# Tuning a nanobody against elongation factor 1-beta

The target is elongation factor 1-beta, or possibly one domain of it, from an unclassified Candidatus Bathyarchaeota.

Target sequence: MGKLFVSMKVFPSDVNIDLEGLKERIKQALPESASMRKIQEEPVAFGLVALILHIVIPEEESGIMDLLEDRIKSVEGVSQVETLAMGRI

Starting nanobody: QVQLVESGGGLVQPGGSLRLSCAASGIIRTIMNMGWYRQAPGKQRELVARSAWNGRLTYADSVKGRFTISRDNDKSTVYLQMNSLKPEDTAVYYCNIDAVDLEEYILVSSWGQGTQVTVSS

Here is the predicted structure of the unmutated complex.
């Protein structure tokens, strides 16, 4: 059973956003087959803190990457999502 | 952790060629992004070439057409072919690799110690 690793950078829409709440909403939005391995905070500028997501998904599930991206982009408080890396592990 | 060993640097005449190699070892599964950076004395470290996870290649304008980055994922090695070398290419060249840590399943960025490239004055 093949697995894909995905690292994503999430930019909050508001510098004053509750980051812990945002992290929880992201975890709840994941497709059932996606596994959140770690969330890191990365200060960007002027009080804005981005979230770095480390996620594992099944390689063989059709459309899973598109679904993952769509789910995360739809979370309230997410302004932008950037994929930092993806590959088979 | 991940250890990177650069090789292939040295002294070369203007117009000459060098091939840099960077071999990764340690507890790694998948190398995602690879790149070469350089730092001349008194200057900031700058990107030279990058091979991204999605196959995208990026070159600094000053080396475009002269340098070629390549990778061999089976050997966990990245290469930089440097042709038509100029005195301005003189610098310490550093390998950078983003890889998945097998114990925590996170993306980890690692740097080599650098290899000197000197284009004769």
């Amino acid at each position: 059973m093949g697995k894909l690793f995905v690292s994503m950078k999430v930019f909050p829409s508001d510098v004053n956003i509750d980051l812990e709440g945002l992290k929880e909403r992201i975890k709840q939005a994941l497709p059932e087959s996606a596994s959140m391995r770690k969330i890191q905070e990365e200060p960007v500028a002027f009080g804005l803190v981005a979230l770095i997501l480390h996620i594992v998904i099944p390689e063989e599930e059709s459309g899973i990457m598109d679904l993952l991206e769509d789910r995360i982009k739809s979370v309230e408080g997410v302004s932008q999502v950037e994929t930092l890396a993806m590959g088979r592990i | 952790q991940v250890q990177l060993v650069e090789s292939g640097g040295g002294l070369v005449q203007p117009g000459g060629s060098l091939r840099l190699s960077c071999a990764a070892s340690g507890i790694i599964r998948t190398i995602m992004n690879m790149g070469w950076y350089r730092q001349a004395p008194g200057k900031q470290r700058e990107l030279v070439a990058r091979s991204a996870w999605n196959g995208r290649l990026t070159y600094a304008d000053s080396v475009k057409g002269r340098f070629t980055i390549s990778r061999d994922n089976d050997k966990s090695t990245v290469y930089l072919q440097m042709n038509s070398l100029k005195p301005e290419d003189t610098a310490v060249y550093y390998c950078n690799i983003d890889a998945v840590d097998l114990e925590e399943y996170i993306l980890v960025s690692s740097w080599g110690q650098g290899t000197q490239v000197t284009v004769s004055s």

The site lies mostly on the target's beta strands. The nanobody's first two binding loops, CDR1 and CDR2, meet the target segment from Thr83 to Ile89, while CDR3 also reaches target Phe5, Ser7, Arg37, Lys38 and His54. Numbering is sequential along each chain, and residues belong to the nanobody unless marked as the target's. All structures and outcomes here are model predictions, not experimental results.

## 1. Asn33Val

The Asn33Val variant's predicted affinity sinks below that of the starting design, which remains the current lead. In CDR1, Asn33 forms a hydrogen bond with the backbone of target Leu84. Valine's side chain cannot do this and finds no lasting contact. Leu107 also loses target Ser7 and Ala85, and new contacts with target Arg37 apparently fail to compensate.

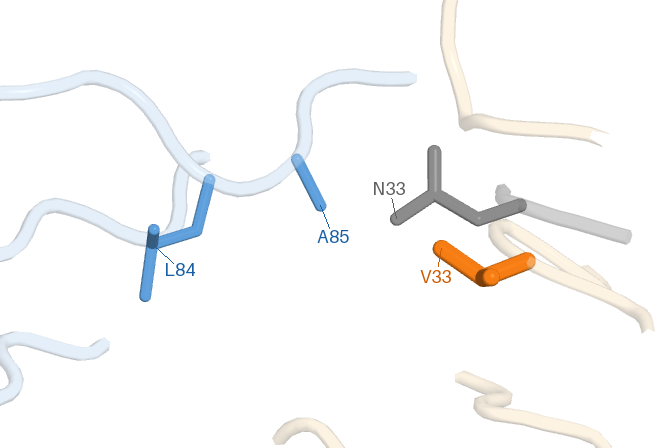
Asn33Val, with the old side chain in gray, the new one in orange, and target Leu84 and Ala85 in blue. The close-ups each come from a single predicted structure, whose polar contacts are dashed; a bond that most other predictions lack is treated as absent in the text.

## 2. Thr30Asp/Val100Ile

Following Thr30Asp/Val100Ile, the target is expected to be bound about as well as by the current lead, so neither substitution is kept. In CDR3, isoleucine rests against target Phe5 just as the chemically similar valine does. In CDR1, position 30 gives up target Ile89 and only grazes target Arg88, while Met32 loses target Phe5 and Met86. The substitutions may each be harmless, or their effects may cancel.

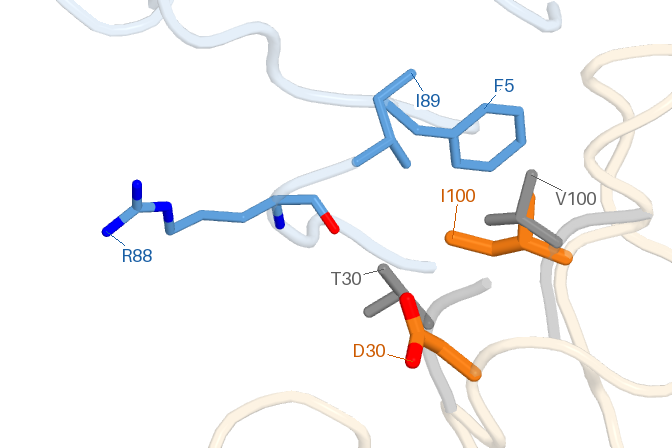
Thr30Asp/Val100Ile with target Phe5, Arg88 and Ile89.

## 3. Leu102Glu

The Leu102Glu variant's modelled grip on the target is tighter than before, and it becomes the current lead. Neither residue at this CDR3 position makes a persistent contact with the target. Nearby, Glu104 gains a backbone hydrogen bond to target Arg37, while Tyr105 loses that residue and Leu107 loses target Ser7. Glutamate may suit a solvent-facing position better than leucine, but the contacts offer no clear explanation.

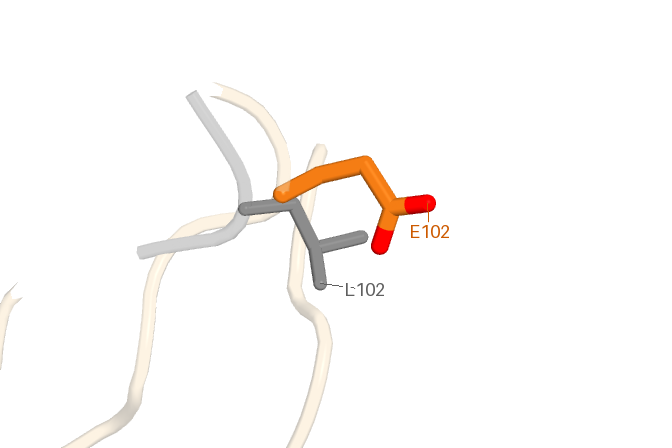
Leu102Glu, with no target residue near enough to be drawn.

## 4. Met32His/Trp53Met

If Met32His/Trp53Met goes ahead, the current lead is predicted to remain by far the better binder. Met32 in CDR1 lies against target Phe5, Ala85, Met86 and Gly87. Trp53 in CDR2 covers target Thr83 through Met86 and hydrogen-bonds to the backbone of target Leu84. The variant cannot be placed reliably on the target. A more polar residue at 32 and the loss of the indole ring at 53 could both contribute.

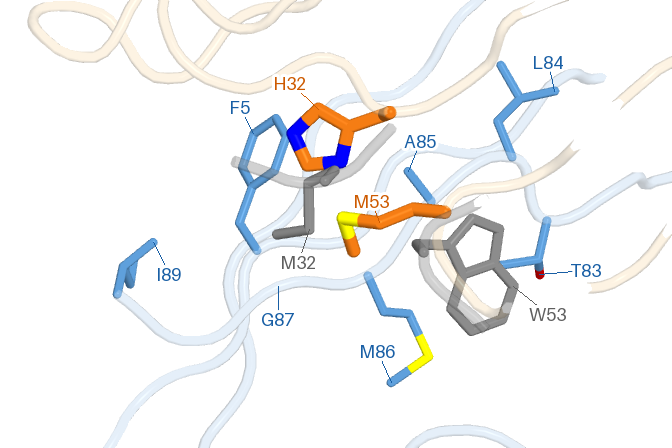
Met32His/Trp53Met with target Phe5, Thr83 through Gly87, and Ile89.

## 5. Leu107Tyr

According to the structural model, Leu107Tyr greatly decreases binding. Leu107 in CDR3 fits against target Phe5 and Ala85 and makes a backbone hydrogen bond to target His54. With tyrosine, no convincing binding arrangement emerges, suggesting that this nonpolar spot has too little room for a rigid ring tipped with a hydroxyl.

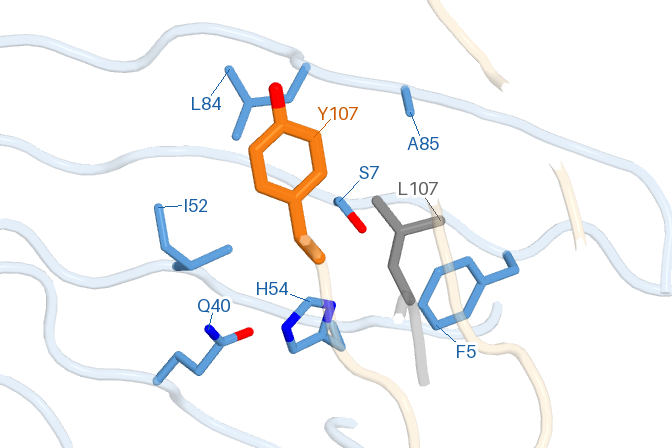
Leu107Tyr among target residues including Phe5, Ser7, His54 and Ala85.

## 6. Arg29Val/Thr30Val

The Arg29Val/Thr30Val variant's computed affinity falls far below the current lead's. In the lead's CDR1, Arg29 leans on target Ile89 and Thr30 hydrogen-bonds to the backbone of target Arg88. Valine offers neither arginine's reach nor threonine's hydroxyl. Either loss might matter, but the variant's position on the target is too uncertain to tell.

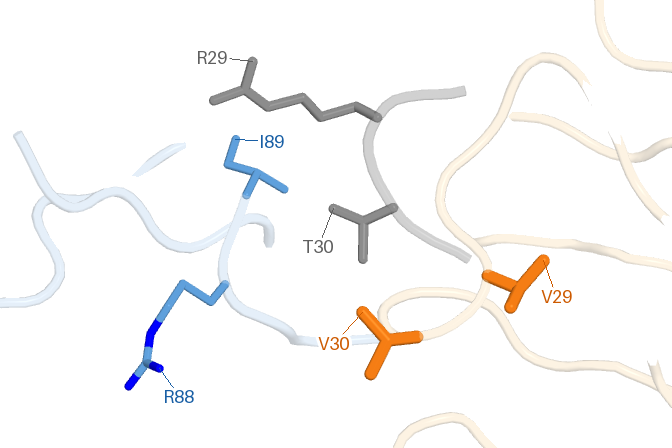
Arg29Val/Thr30Val laid onto the earlier design's pose, beside target Arg88 and Ile89.

## 7. Trp53Arg/Glu104Tyr/Ile106Asp

Following Trp53Arg/Glu104Tyr/Ile106Asp, the target is predicted to be bound far less well than by the current lead. In the lead, Trp53 covers the strand around target Leu84, Glu104 makes a backbone hydrogen bond to target Arg37, and Ile106 lies against target Arg37, Lys38 and His54. The variant yields no dependable complex. Replacing hydrophobic packing residues with charged ones is a plausible cause, although the three effects cannot be separated.

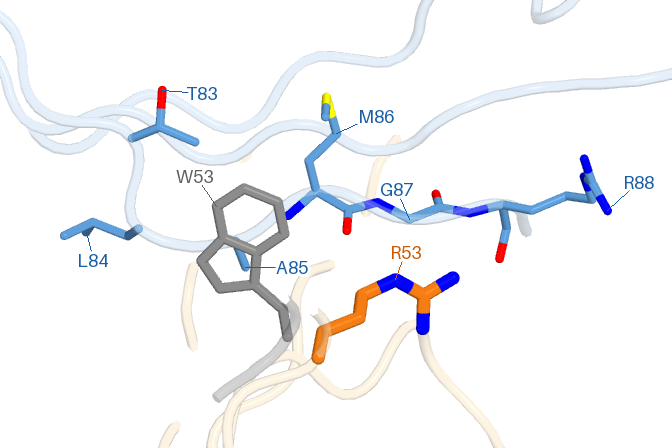
Trp53Arg laid onto the earlier design's pose, beside target Thr83 through Arg88.

## 8. Arg29Lys/Thr30Asn/Asp98Glu

The Arg29Lys/Thr30Asn/Asp98Glu variant's predicted grip is tighter than before, and all three substitutions pass into the current lead. Contact with target Ile89 moves from position 29 to Asn30, and the hydrogen bond to target Arg88 disappears. Position 98 in CDR3 has no stable target contact before or after, while Tyr105 regains target Arg37. These conservative changes may adjust how the loops sit, but none can be credited alone.

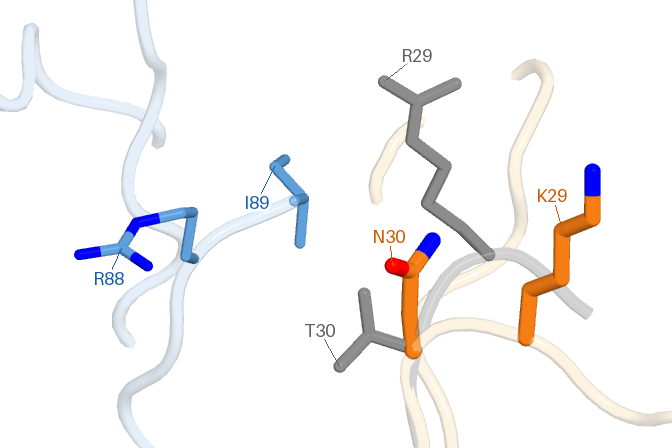
Arg29Lys/Thr30Asn with target Arg88 and Ile89.

## 9. Met32Thr/Arg50Asn/Leu107Phe

If Met32Thr/Arg50Asn/Leu107Phe is introduced, the current lead is expected to stay much the better binder. Arg50 in CDR2 only brushes target Leu84, whereas Met32 and Leu107 both press on target Phe5 and Ala85. The variant has no trustworthy placement. Shortening one side chain and enlarging another on the same patch may spoil the fit.

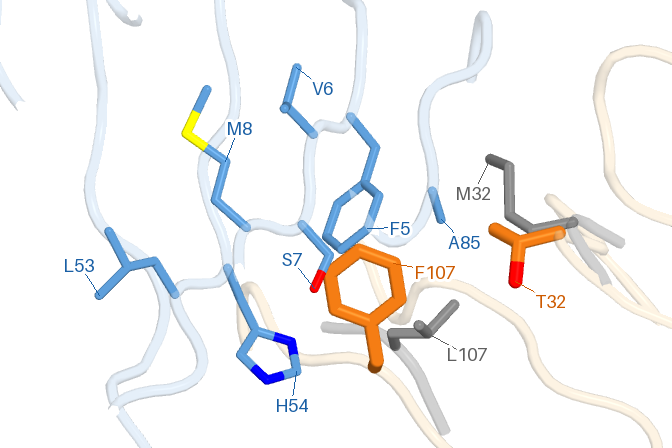
Met32Thr/Leu107Phe laid onto the earlier design's pose, near target residues including Phe5, Ser7, His54 and Ala85.

## 10. Met32Thr

In the structural model, Met32Thr alone sharply decreases binding. Threonine keeps target Ala85 but loses target Phe5, Met86 and Gly87, and both Glu104 and Ile106 let go of target Arg37. A short, branched side chain seems unable to span the patch that methionine covers. This substitution could account for the loss in design 9, though its partners there may also do harm.

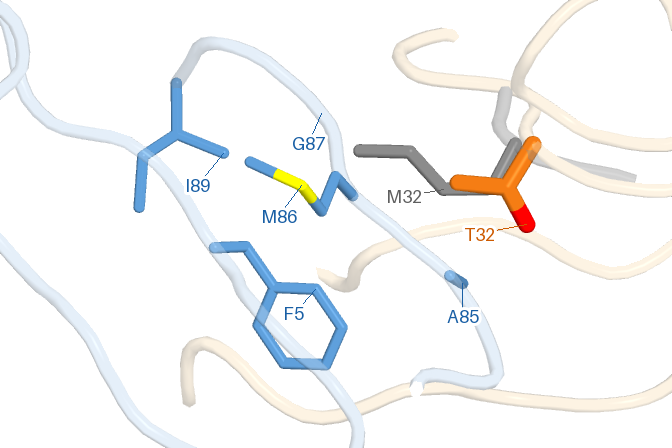
Met32Thr with target Phe5, Ala85, Met86, Gly87 and Ile89.

## 11. Met32Phe

The Met32Phe variant's predicted affinity drops below the current lead's. Phenylalanine retains all of methionine's partners and adds target Ile89, so the contacts alone do not explain the decline. A flexible chain may follow this surface better than a rigid ring. The penalty is smaller than with threonine, consistent with a need for hydrophobic reach.

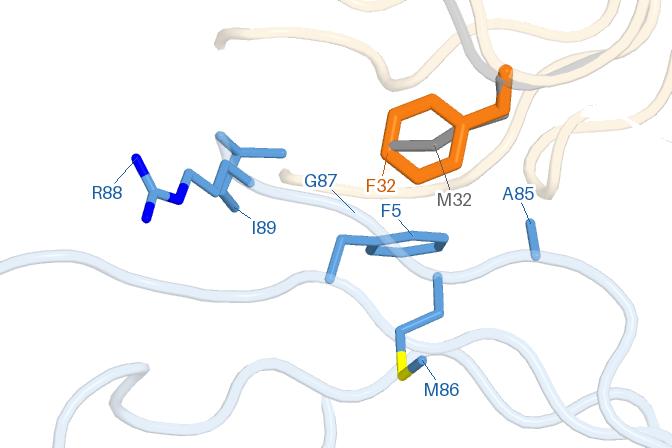
Met32Phe with target Phe5 and Ala85 through Ile89.

## 12. Ala99Tyr/Tyr105Leu

Following Ala99Tyr/Tyr105Leu, the target is expected to be bound better than before, making this design the current lead. Both positions lie in CDR3, and 99 makes no sustained target contact with either side chain. Leu105 keeps tyrosine's contacts with target Arg37, Val56 and Ile89 but drops target Lys3. Leucine may match the aliphatic patch more closely, or Tyr99 may support the loop indirectly.

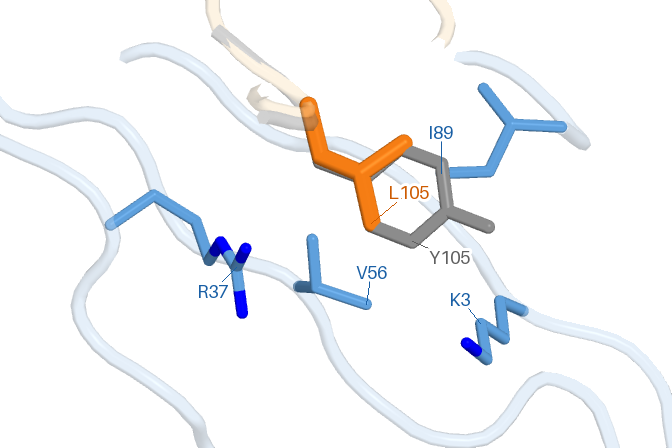
Tyr105Leu with target Lys3, Arg37, Val56 and Ile89.

## 13. Asn30His/Met32Lys/Val100Pro

If Asn30His/Met32Lys/Val100Pro goes ahead, the current lead remains the far stronger predicted binder. In the lead, Asn30 and Val100 touch target Ile89, while Met32 and Val100 share target Phe5. The variant's binding mode is unresolved. Lysine would bring a charge to a nonpolar patch and proline could distort CDR3, though a cost from histidine cannot be excluded.

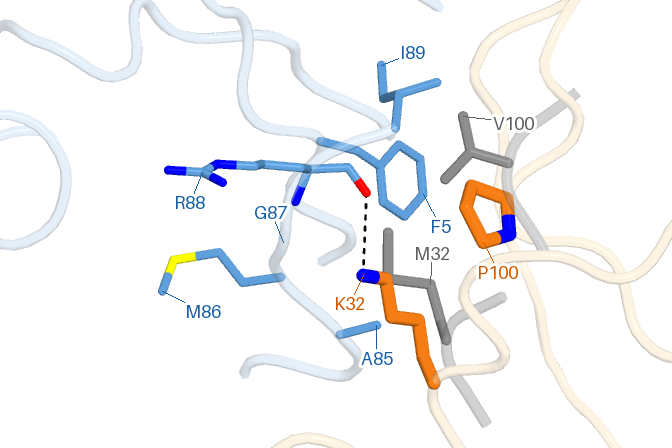
Met32Lys/Val100Pro with target Phe5 and Ala85 through Ile89.

## 14. Asn33Gly/Ile106Gly

According to the model, Asn33Gly/Ile106Gly greatly weakens binding. The substitutions remove the side chain of Asn33, which hydrogen-bonds to the backbone of target Leu84, and that of Ile106, which contacts target Arg37, Lys38 and His54. No reliable complex is predicted. Glycine probably sacrifices these interactions and may also make both loops more mobile.

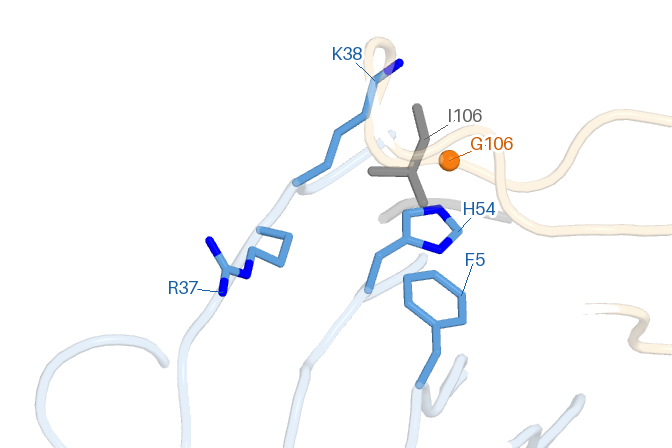
Ile106Gly with target Phe5, Arg37, Lys38 and His54.

## 15. Asn30Trp

The Asn30Trp variant's computed grip is tighter than before, and it takes over as the current lead. Tryptophan meets target Ile89, as asparagine does, but its broad ring probably covers more of that nonpolar side chain. Elsewhere, Leu107 regains target Ser7 and Ile106 loses target Arg37. Because the substitution is made alone, the gain can be assigned to it.

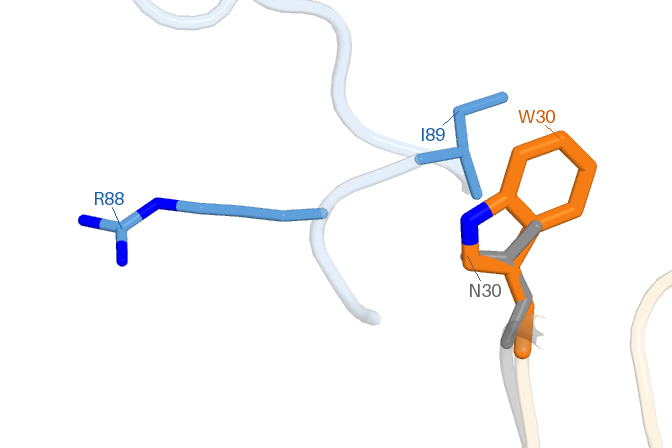
Asn30Trp with target Arg88 and Ile89.

## 16. Leu107Lys

The Leu107Lys variant's predicted affinity sinks far below the current lead's. The nanobody shifts, and position 107 leaves target Phe5, Ser7, His54 and Ala85. Lysine instead forms a salt bridge with target Glu42, touches target Ile52 and makes a backbone hydrogen bond to target Gln40, but sits near the like charge of target Lys9. Met32 trades target Ala85 through Gly87 for target Leu84, while Trp30 picks up target Phe5 and Gly87. The new interactions apparently cannot repay the loss of the original hydrophobic fit.

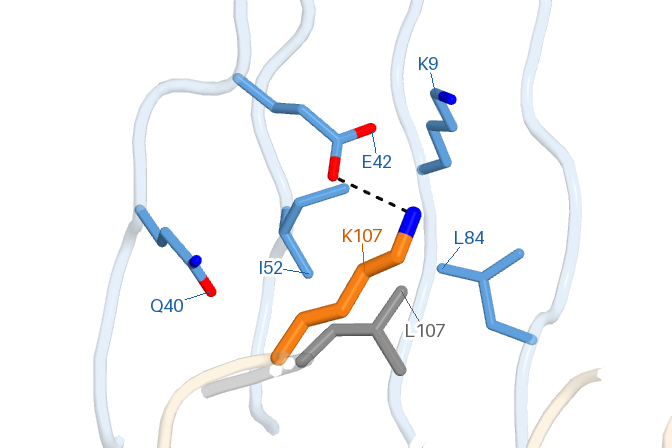
Leu107Lys, with the old binder laid onto the new pose, beside target Lys9, Gln40, Glu42, Ile52 and Leu84.

## 17. Ile106Trp

Following Ile106Trp, the target is predicted to be bound about as well as by the current lead, so isoleucine stays. Tryptophan keeps target Lys38 and His54 and adds target Arg37, but Leu105 loses target Ile89 and Leu107 loses target Ser7. The position appears to have room for a large ring, with the gain perhaps offset by its neighbours' losses.

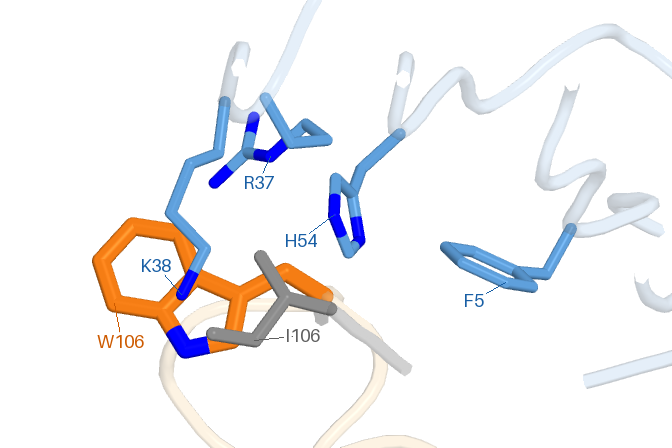
Ile106Trp with target Phe5, Arg37, Lys38 and His54.

## 18. Trp53Tyr/Leu105Asp

The Trp53Tyr/Leu105Asp variant's modelled grip is far looser than before, and its placement is uncertain. Tyrosine may fail to reproduce tryptophan's coverage of target Thr83, Ala85 and Met86, or its hydrogen bond to the backbone of target Leu84. Aspartate, despite the nearby target Arg37, would put a charge where leucine meets target Val56 and Ile89. Either substitution could be responsible.

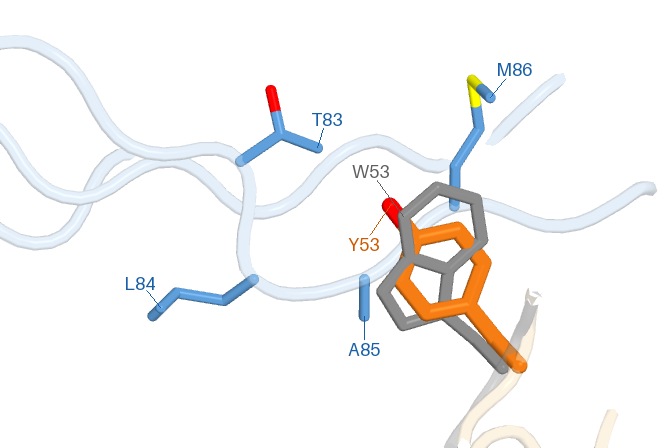
Trp53Tyr with target Thr83, Leu84, Ala85 and Met86.

## 19. Arg50Ser/Leu105Met

If Arg50Ser/Leu105Met is introduced, the current lead is expected to remain the better binder. Ser50 loses arginine's glancing contact with target Leu84. Met105 holds target Arg37 and Ile89 but misses target Val56. Branched leucine may fill this spot better, although the change at 50 could also contribute.

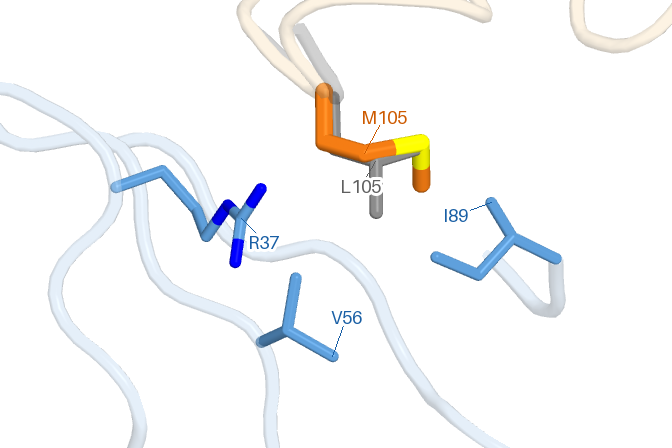
Leu105Met with target Arg37, Val56 and Ile89.

## The final design

Design 15 is the best overall. It carries Arg29Lys/Thr30Trp/Asp98Glu/Ala99Tyr/Leu102Glu/Tyr105Leu relative to the start and is predicted to bind far better, with a confidently modelled interface.

Final sequence: QVQLVESGGGLVQPGGSLRLSCAASGIIKWIMNMGWYRQAPGKQRELVARSAWNGRLTYADSVKGRFTISRDNDKSTVYLQMNSLKPEDTAVYYCNIEYVDEEELILVSSWGQGTQVTVSS

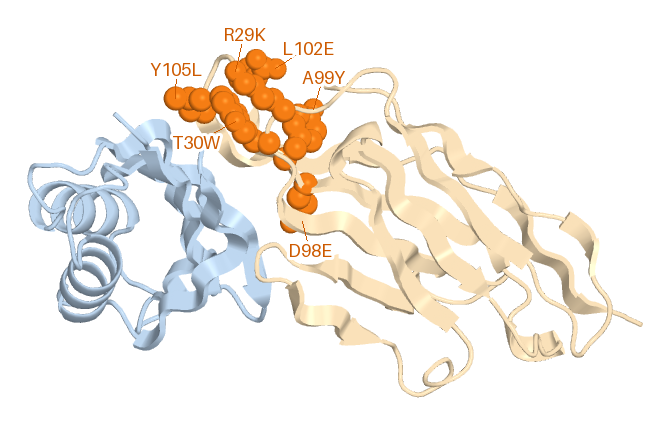
The final complex, with the target in pale blue, the nanobody in pale orange, and side chains that differ from the start as orange spheres.

## What this target wants from a binder

The predictions favor closely fitted hydrophobic side chains around target Phe5 and Ala85, specifically methionine at 32 and leucine at 107. Every replacement tried at either position lowers predicted binding. Asn33 and Trp53 supply hydrogen bonds to the backbone of target Leu84, with the tryptophan also covering the surrounding strand.

Around target Ile89, the predictions favor tryptophan at 30 and aliphatic residues at 100 and 105, although the evidence for the latter two comes only from combined substitutions. Position 106 accepts isoleucine or tryptophan against target Lys38 and His54. Glu104 and Leu107 add backbone hydrogen bonds, and just outside the interface, glutamate is preferred to leucine at 102.

The models argue against shortening Met32, placing rings or charges at 32 or 107, and giving up the hydrogen bond at 33. Less certainly, they also disfavor charges at 53, 105 and 106, and glycine or proline at contact positions. Additional contacts alone do not ensure tighter predicted binding, and the shape of each side chain appears to matter as well.